A phenylalanine on a short stretch of helix is the only aromatic residue in this binding site, which also takes in a nearby loop rich in aspartate. The target is a helix-turn-helix protein from Alicyclobacillus, possibly a single domain of it, and the binder is a nanobody. All structures and binding effects described here are computed predictions, not measurements.

Target: MKLSLNVPVVKQFMQKKGWNERDLARHMGISYTTVYRAMRGQRGVGGLFVKKLMCVVGGDLALDDVVIDVTLLPGGNEIQDKG

Starting nanobody: QVQLVESGGGLVQPGGSLRLSCAASGSISNNKGMGWYRQAPGKQRELVAHIVGRRLTNYADSVKGRFTISRDNAKNTVYLQMNSLKPEDTAVYYCNEGPADIKEAEKGGLSEYYSWGQGTQVTVSS

Computed backbone of the complex, before any changes:
């Protein structure tokens, strides 16, 4: 199982809060670069990232709102790593 | 492609309340939002309420404080509670799956590419 950030949903949360990506990183207590890459699909998200994000979003979003299991993408075939 | 069926409309006096339901026939995409739209005679279809995830909601200014959008994921159903209804709320109400981005969801009301159901008529008249 590989997880990536559900970017459209996280962006809407940020927009509701009036946050840019630096604000999100600050509230999560992680580097801006980590958020930057996750928001652009340049990295997957691990357990610590997800735990920190869930603390920030509170009750507005559930776990399955903020992450996507990339092995379940449409088409039925496993998604090959393309970088 | 999810199929959506609106219900709960009717005739109500000004100041009254109605609760609309939007039943989905399949899974709603978790990277999208759900919206209630309305179209009055001679007017363009407009987004009145939008929900992303559990409780990320947005409302048109004309309905803020009077309408509440909610969802029950166990029932695959989205609701619109409409209180303090006014004659200006008279319209056919539609639900649709659309973008999580509220600005893009607002544009969806003008799209010829959305699949719109029959809707449910709400009439507010004395």
């Amino acid at each position: 199982m590989k997880l990536s950030l559900n970017v459209p949903v996280v962006k809407q949360f940020m927009q509701k809060k009036g946050w840019n990506e630096r604000d999100l990183a600050r509230h999560m207590g992680i580097s801006y670069t980590t958020v930057y890459r996750a928001m652009r699909g340049q990295r997957g998200v691990g357990g610590l990232f997800v735990k920190k994000l869930m603390c920030v979003v509170g009750g507005d979003l559930a776990l399955d709102d903020v992450v996507i299991d990339v092995t379940l993408l449409p088409g039925g075939n496993e998604i090959q790593d393309k970088g | 492609q999810v199929q959506l069926v609106e219900s709960g409309g009717g005739l109500v006096q000004p100041g009254g309340s109605l609760r609309l339901s939007c039943a989905a026939s399949g899974s709603i995409s978790n990277n999208k939002g759900m919206g209630w739209y309305r179209q009055a005679p001679g007017k363009q279809r407009e987004l009145v309420a939008h929900i992303v995830g559990r409780r990320l909601t947005n409302y048109a200014d004309s309905v803020k404080g009077r309408f509440t959008i909610s969802r029950d994921n166990a029932k695959n159903t989205v609701y619109l509670q409409m209180n303090s209804l006014k004659p200006e709320d008279t319209a056919v109400y539609y639900c649709n799956e659309g973008p999580a981005d509220i600005k893009e969801a607002e544009k969806g009301g003008l799209s010829e590419y959305y699949s719109w159901g029959q809707g449910t008529q709400v009439t507010v008249s004395s």

Residues are numbered sequentially along each chain, not by an antibody scheme. Every change is made in the nanobody, and the contact partners named belong to the target. Each trial is built on and compared with the template, the best design so far.

## Trial 1

Q: Asn31 in CDR1 grazes target Asn6, Pro8 and Val9, while Leu56 in CDR2 packs against Gln12, Phe13, Asp60 and Leu61. Is Asn31Tyr with Leu56Val predicted to be affinity-enhancing, affinity-reducing or affinity-neutral?

A: Affinity-reducing, by prediction, and no reliable complex emerges. Valine may be too short to span helix and loop as leucine does, but the tyrosine could also be responsible.

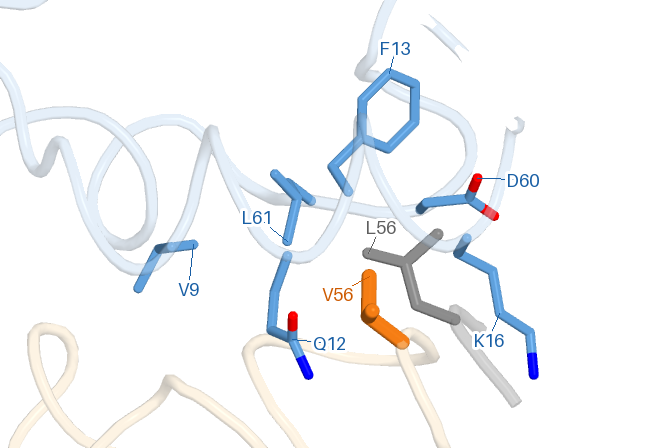
Leu56Val near Gln12, Phe13, Asp60 and Leu61, with the old side chain gray, the new one orange and target residues blue. Here and below, any dashes link polar atoms that lie close in one sampled model; only those that persist from model to model count as bonds in the text.

## Trial 2

Q: Arg55 in CDR2 rests on target Gly59, hydrogen-bonds to its backbone, and pairs backbone to backbone with Asp60. Evaluate Arg55Lys: better binder, worse binder or equivalent?

A: Predicted to be about equivalent, so the template stays. Lysine keeps the backbone pairing and leans on Asp60, while the Gly59 contacts and binder Arg54's packing on Ala62 disappear. The arginine's tip seems dispensable.

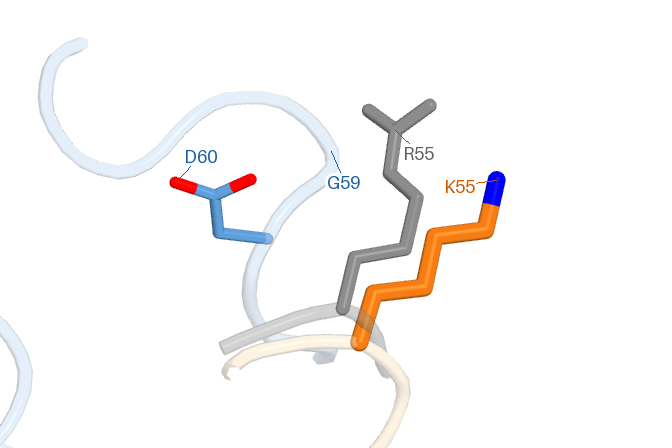
Arg55Lys beside target Gly59 and Asp60.

## Trial 3

Q: Arg55 holds target Gly59 and Asp60, and Asn58 in CDR2 brushes Gln12 and Lys16. Does Arg55Gln with Asn58Leu raise, lower or preserve predicted binding?

A: It lowers it sharply, leaving the binder's placement uncertain. Losing a positive charge beside an acidic loop could hurt, as could putting leucine among polar neighbours.

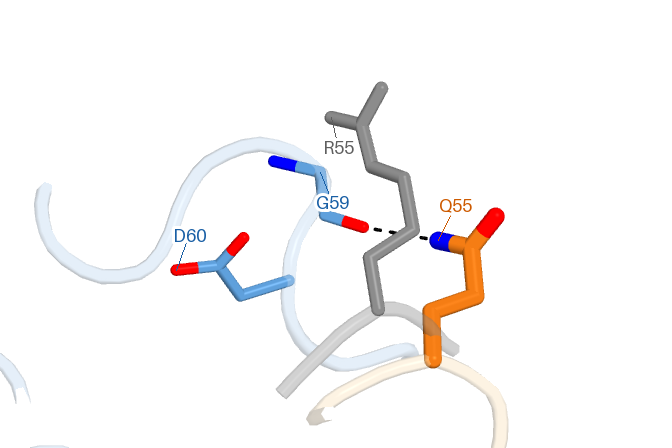
Arg55Gln with target Gly59 and Asp60.

## Trial 4

Q: Leu56 lies between target Phe13 and Leu61, with Asn58 at the fringe near Gln12 and Lys16. If we introduce Leu56Tyr and Asn58Val, should we expect improvement?

A: No, expect a steep decline, with no trustworthy docking. Tyrosine may be too bulky for the leucine's space, though valine also removes a polar group.

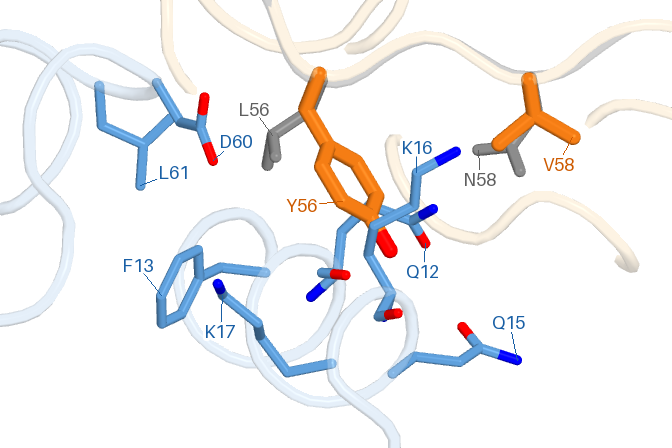
Leu56Tyr and Asn58Val laid onto the earlier pose, near target Gln12, Phe13, Lys16 and Leu61.

## Trial 5

Q: Leu56 sits against target Phe13 and its neighbours, and Ala100 in CDR3 packs against Pro8. Does Leu56Tyr with Ala100Tyr favour binding or disfavour it?

A: It strongly disfavours it in the model, which finds no convincing arrangement. Tyr56 is shared with the previous trial and so is suspect, but a ring replacing alanine's methyl could also crowd the helix.

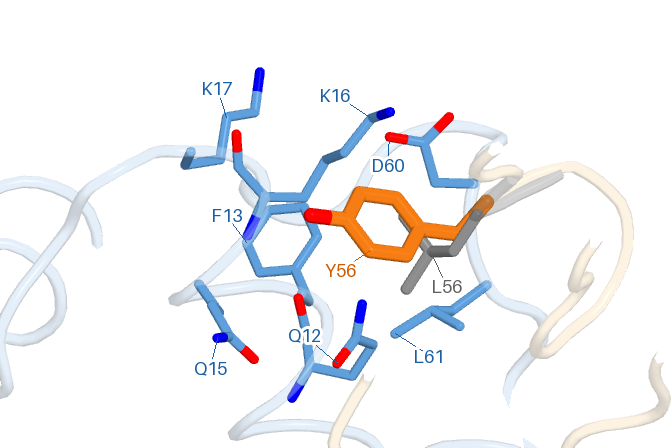
Leu56Tyr laid onto the earlier pose, among target Gln12, Phe13, Asp60 and Leu61.

## Trial 6

Q: Asp101 in CDR3 makes only glancing contact with target Gln12 and Gln15. How would you categorise the predicted effect of Asp101Ser on affinity?

A: Affinity-enhancing, in the prediction, and Ser101 joins the template. Serine touches the same glutamines just as lightly, and binder Val52 stops packing on Gln12. The contacts do not explain the gain; a smaller, uncharged polar group may suit the loop better.

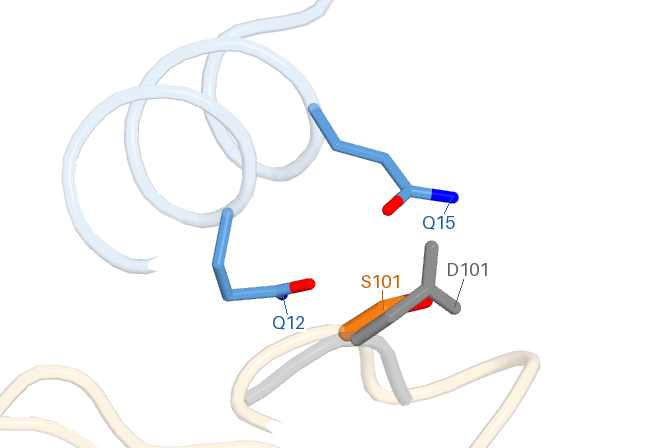
Asp101Ser near target Gln12 and Gln15.

## Trial 7

Q: Gly53 in CDR2 skims target Leu61 and Asp65, and Asn58 skims Gln12 and Lys16. Evaluate Gly53Ser with Asn58Ile: better, worse or equivalent?

A: A much worse predicted binder, with no dependable complex. Glycine may permit a close approach or a turn that serine cannot. However, every hydrophobic replacement of Asn58 so far has also accompanied a large loss.

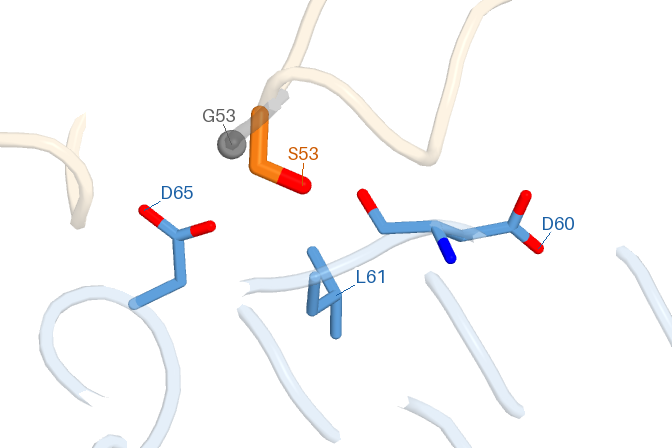
Gly53Ser laid onto the earlier pose, beside target Asp60, Leu61 and Asp65.

## Trial 8

Q: Asn30 in CDR1 hydrogen-bonds through its backbone to target Asn6 and through its side chain to Asp64's backbone. The backbone of Thr57 in CDR2 bonds to Lys16. Does Asn30Glu with Thr57Gln raise, lower or preserve binding?

A: Predicted binding drops steeply, and the docking becomes unreliable. Glutamate cannot donate a hydrogen bond as asparagine does, and brings negative charge toward target Asp64 and Asp65. The glutamine's share is unknown.

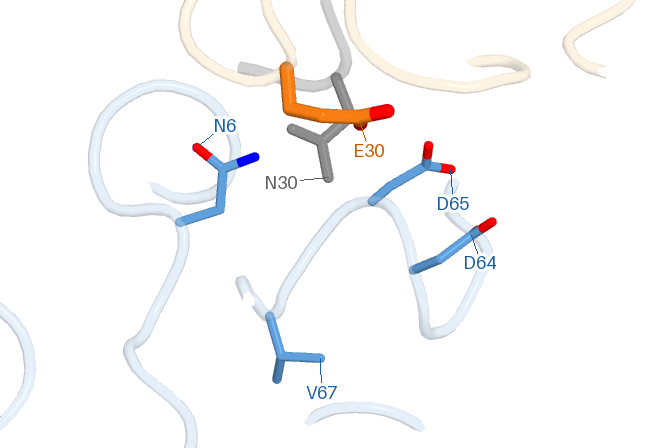
Asn30Glu near target Asn6, Asp64 and Asp65.

## Trial 9

Q: Thr57 engages target Lys16 through its backbone. If we introduce Thr57Trp alone, should the binder improve?

A: No, expect a large decline, with no settled binding position. Although the bond uses the backbone, the side chain evidently matters. Compact, branched threonine may support a local shape that tryptophan disturbs.

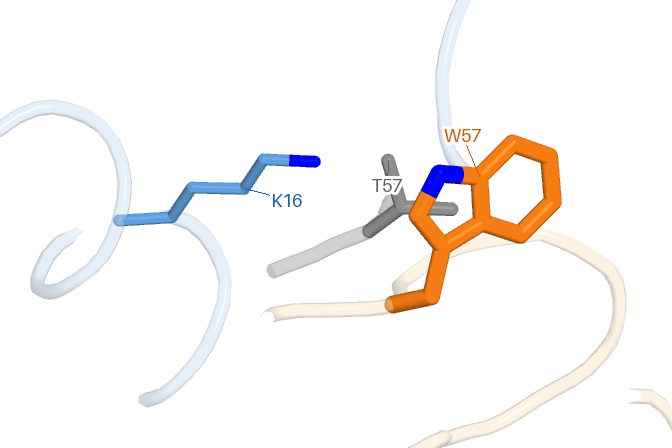
Thr57Trp beside target Lys16.

## Trial 10

Q: Arg55 bonds to the backbones of target Gly59 and Asp60 and now packs on Asp60. Ile102 in CDR3 lies against Gln12 and bonds to it through its backbone. Does Arg55Lys with Ile102Glu favour binding?

A: It strongly favours predicted binding, and both changes enter the template. Lys55 keeps the Asp60 contacts without the Gly59 bond, and Glu102 keeps the Gln12 bond without the packing. Since Arg55Lys alone was neutral on an earlier template, glutamate is the likelier cause. No new contact explains it, but a charged group may suit this polar, lysine-bearing helix better than isoleucine.

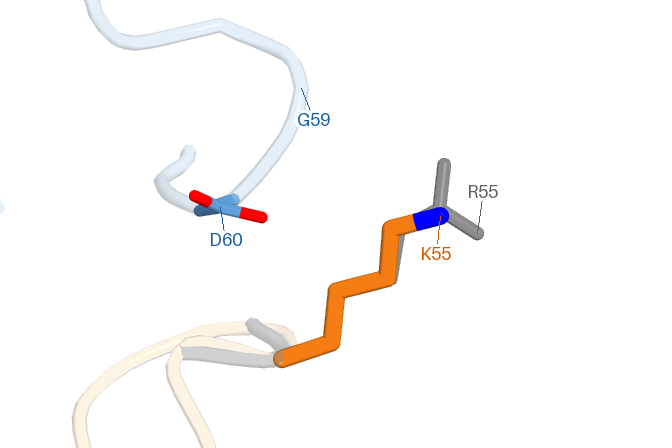
Arg55Lys near target Gly59 and Asp60, with the old binder laid onto the new pose.

## Trial 11

Q: Ser101 only grazes target Gln12. Is Ser101Ala expected to enhance affinity, reduce it or leave it alone?

A: Strongly affinity-reducing, as modelled. Alanine grazes Gln12 too, while binder Lys55 loses its packing on Asp60. Only a hydroxyl is removed, so that group may help organise CDR3, though the contacts leave the size of the loss unexplained.

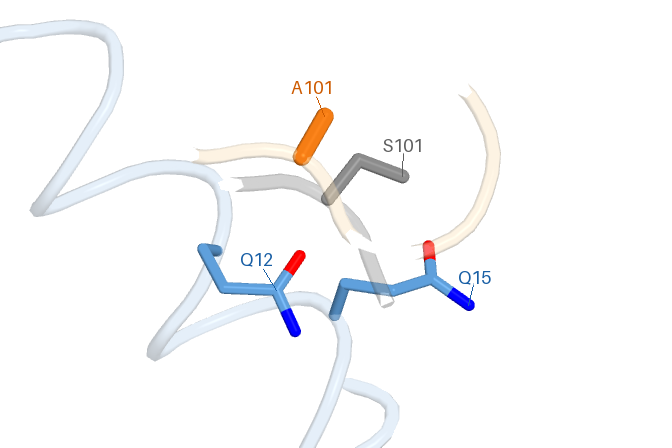
Ser101Ala near target Gln12 and Gln15.

## Trial 12

Q: Gly53 lies just off target Leu61 and Asp65, and Tyr113 in CDR3 has no lasting contact with the target. Evaluate Gly53Asp with Tyr113Ala.

A: Predicted to be a far worse binder, without a credible docked structure. Aspartate adds bulk and like charge near Asp65, while losing the tyrosine might loosen CDR3. Either could account for it.

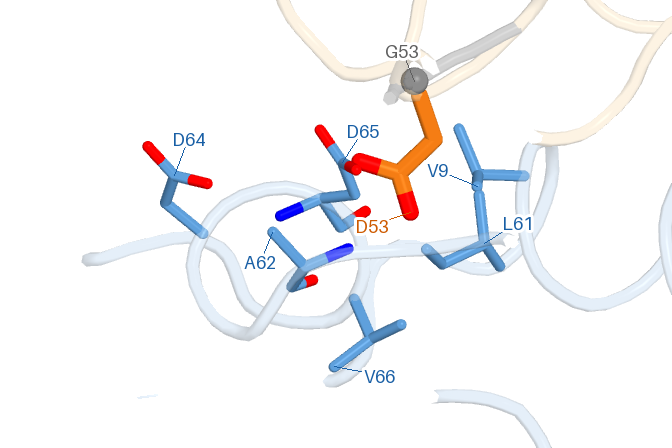
Gly53Asp laid onto the earlier pose, near target Leu61, Asp64 and Asp65.

## Trial 13

Q: Asn30 bonds to target Asn6 and Asp64, and Ala100 now packs against both Pro8 and Val9. Does Asn30Asp with Ala100Val raise, lower or preserve binding?

A: It lowers computed binding greatly, and the binder cannot be placed with confidence. Aspartate keeps asparagine's shape but lacks its hydrogen-bond donor, and valine may overfill a snug contact.

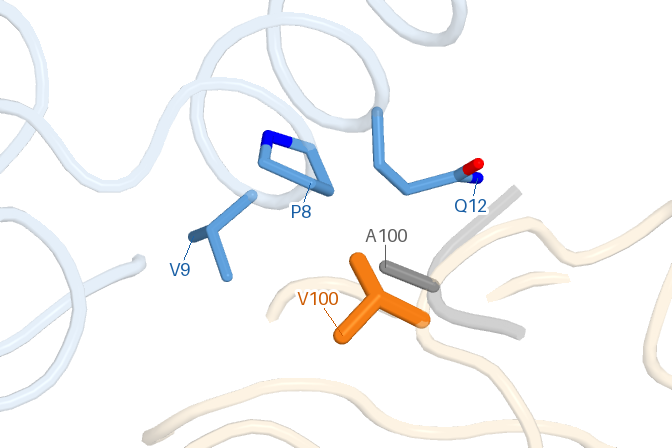
Ala100Val against target Pro8, Val9 and Gln12.

## Trial 14

Q: Asn30 links target Asn6 and Asp64. Arg54 in CDR2 now bonds to Gly58's backbone and, through its own backbone, to Asp65. Should we expect Asn30Thr with Arg54Lys to improve the binder?

A: No, expect a marked decline. Thr30 has no stable hold on the target. Lys54 keeps the Gly58 bond, swaps Asp65 for backbone pairing with Asp60, and packs along Asp60, Leu61 and Ala62, while binder Lys55 stops packing on Asp60. The lost Asn30 bonds look the likelier cause.

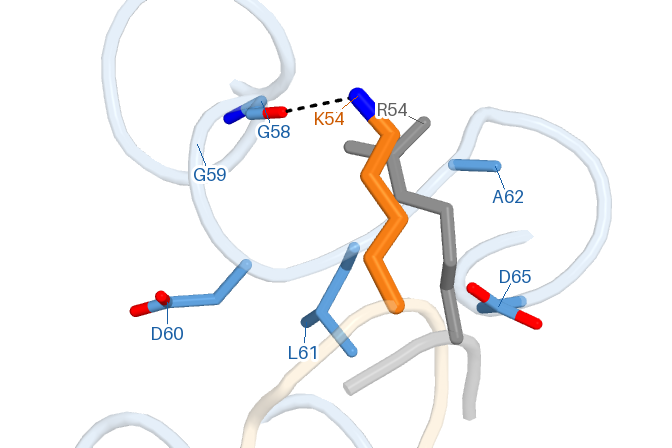
Arg54Lys near target Gly58, Asp60, Leu61, Ala62 and Asp65.

## Trial 15

Q: Asn30 bonds to target Asn6 and Asp64, while Ser101 brushes Gln12. Does Asn30Arg with Ser101Thr favour binding or disfavour it?

A: The prediction heavily disfavours it and yields no reliable complex. Arginine can donate hydrogen bonds but may be too long to replace asparagine. Threonine's extra methyl could also disturb CDR3.

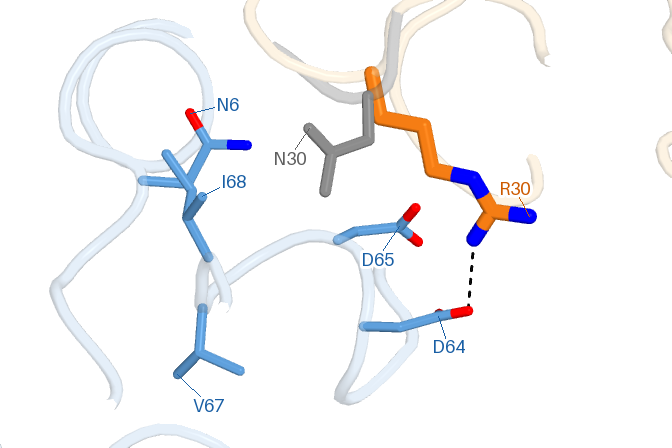
Asn30Arg near target Asn6, Asp64 and Asp65.

## Trial 16

Q: Asn31 lightly touches target Asn6, Pro8 and Val9, and Gly53 lightly touches Leu61 and Asp65. Categorise the predicted effect of Asn31Gln with Gly53Leu.

A: Predicted to be strongly affinity-reducing, with the docking left in doubt. Polar, acidic and hydrophobic replacements of Gly53 have now all accompanied large losses. That suggests no room for a side chain, although none was tested alone.

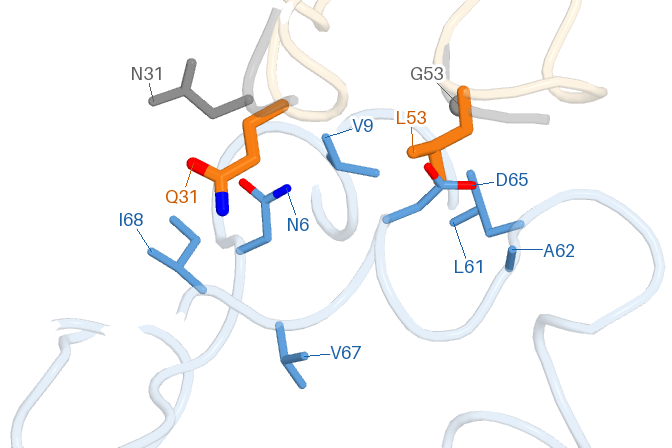
Gly53Leu and Asn31Gln laid onto the earlier pose, near target Asn6, Leu61, Asp65 and Ile68.

## Trial 17

Q: Asn31 sits at the margin of target Asn6, Pro8 and Val9. Evaluate Asn31Asp: better binder, worse binder or equivalent?

A: Roughly equivalent in the model, so the template is unchanged. Aspartate makes the same faint contacts, suggesting that this position tolerates a negative charge.

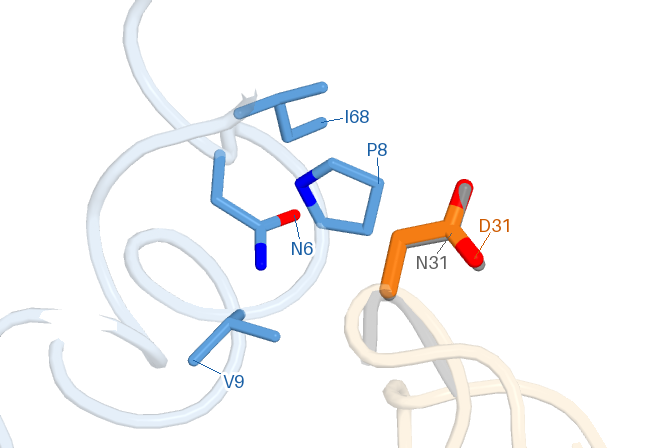
Asn31Asp near target Asn6, Pro8 and Val9.

## Trial 18

Q: Asn31 grazes target Asn6, Pro8 and Val9, and Arg54 bonds to Gly58 and Asp65. Does Asn31Gln with Arg54Lys raise, lower or preserve binding?

A: It raises predicted binding, and both changes are kept. The longer Gln31 reaches Ile68 on a target strand. Lys54 gives up the Gly58 bond, retains the one to Asp65, and lays its chain against Leu61 and Ala62. The added packing plausibly helps, but neither change can take sole credit. Their success together points further to Thr30 in trial 14 and Leu53 in trial 16 as the harmful changes.

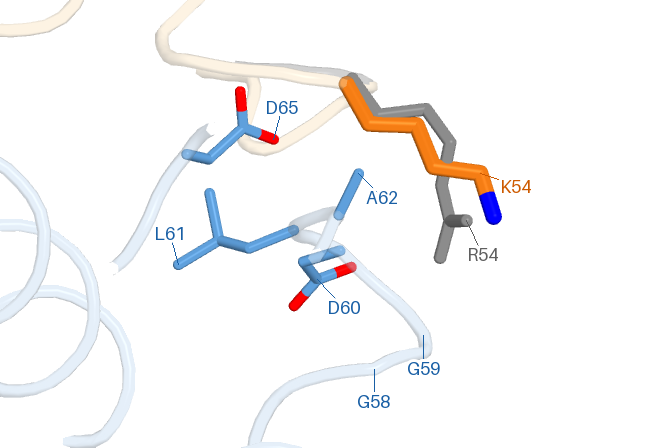
Arg54Lys beside target Leu61, Ala62 and Asp65.

## What the target wants

The best design carries Asn31Gln, Arg54Lys, Arg55Lys, Asp101Ser and Ile102Glu. It is predicted to bind far better than the start, with moderate confidence in the modelled interface.

Final nanobody: QVQLVESGGGLVQPGGSLRLSCAASGSISNQKGMGWYRQAPGKQRELVAHIVGKKLTNYADSVKGRFTISRDNAKNTVYLQMNSLKPEDTAVYYCNEGPASEKEAEKGGLSEYYSWGQGTQVTVSS

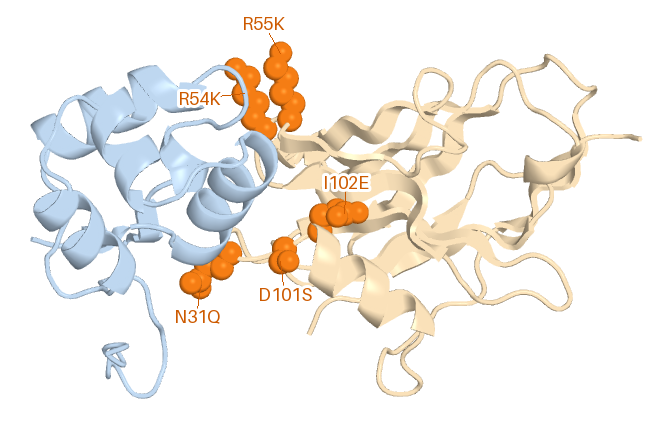
The final complex, with the target pale blue, the binder pale orange and side chains that differ from the start as orange spheres.

The predictions favour a CDR2 that bridges the target's helix and acidic loop. Leucine at binder position 56 packs against Gln12, Phe13, Lys16, Asp60 and Leu61, with Val52 nearby on Val9. Lysines at 54 and 55 follow the loop and bond through their backbones to Asp65 and Asp60. Compact, polar Thr57 and Asn58 bond to Lys16 and Gln12.

In CDR1, they favour asparagine at 30, linking target Asn6 and Asp64, and glutamine at 31, reaching Ile68. In CDR3, they favour alanine at 100 against Pro8 and Val9, serine at 101 and glutamate at 102, with Lys103 resting on target Gln15.

The clearest things to avoid are tryptophan at 57 and alanine at 101, each predicted to be very costly alone. Paired changes also argue, less directly, against replacing Asn30 or Leu56, adding a side chain at 53, enlarging Ala100 or making position 58 hydrophobic.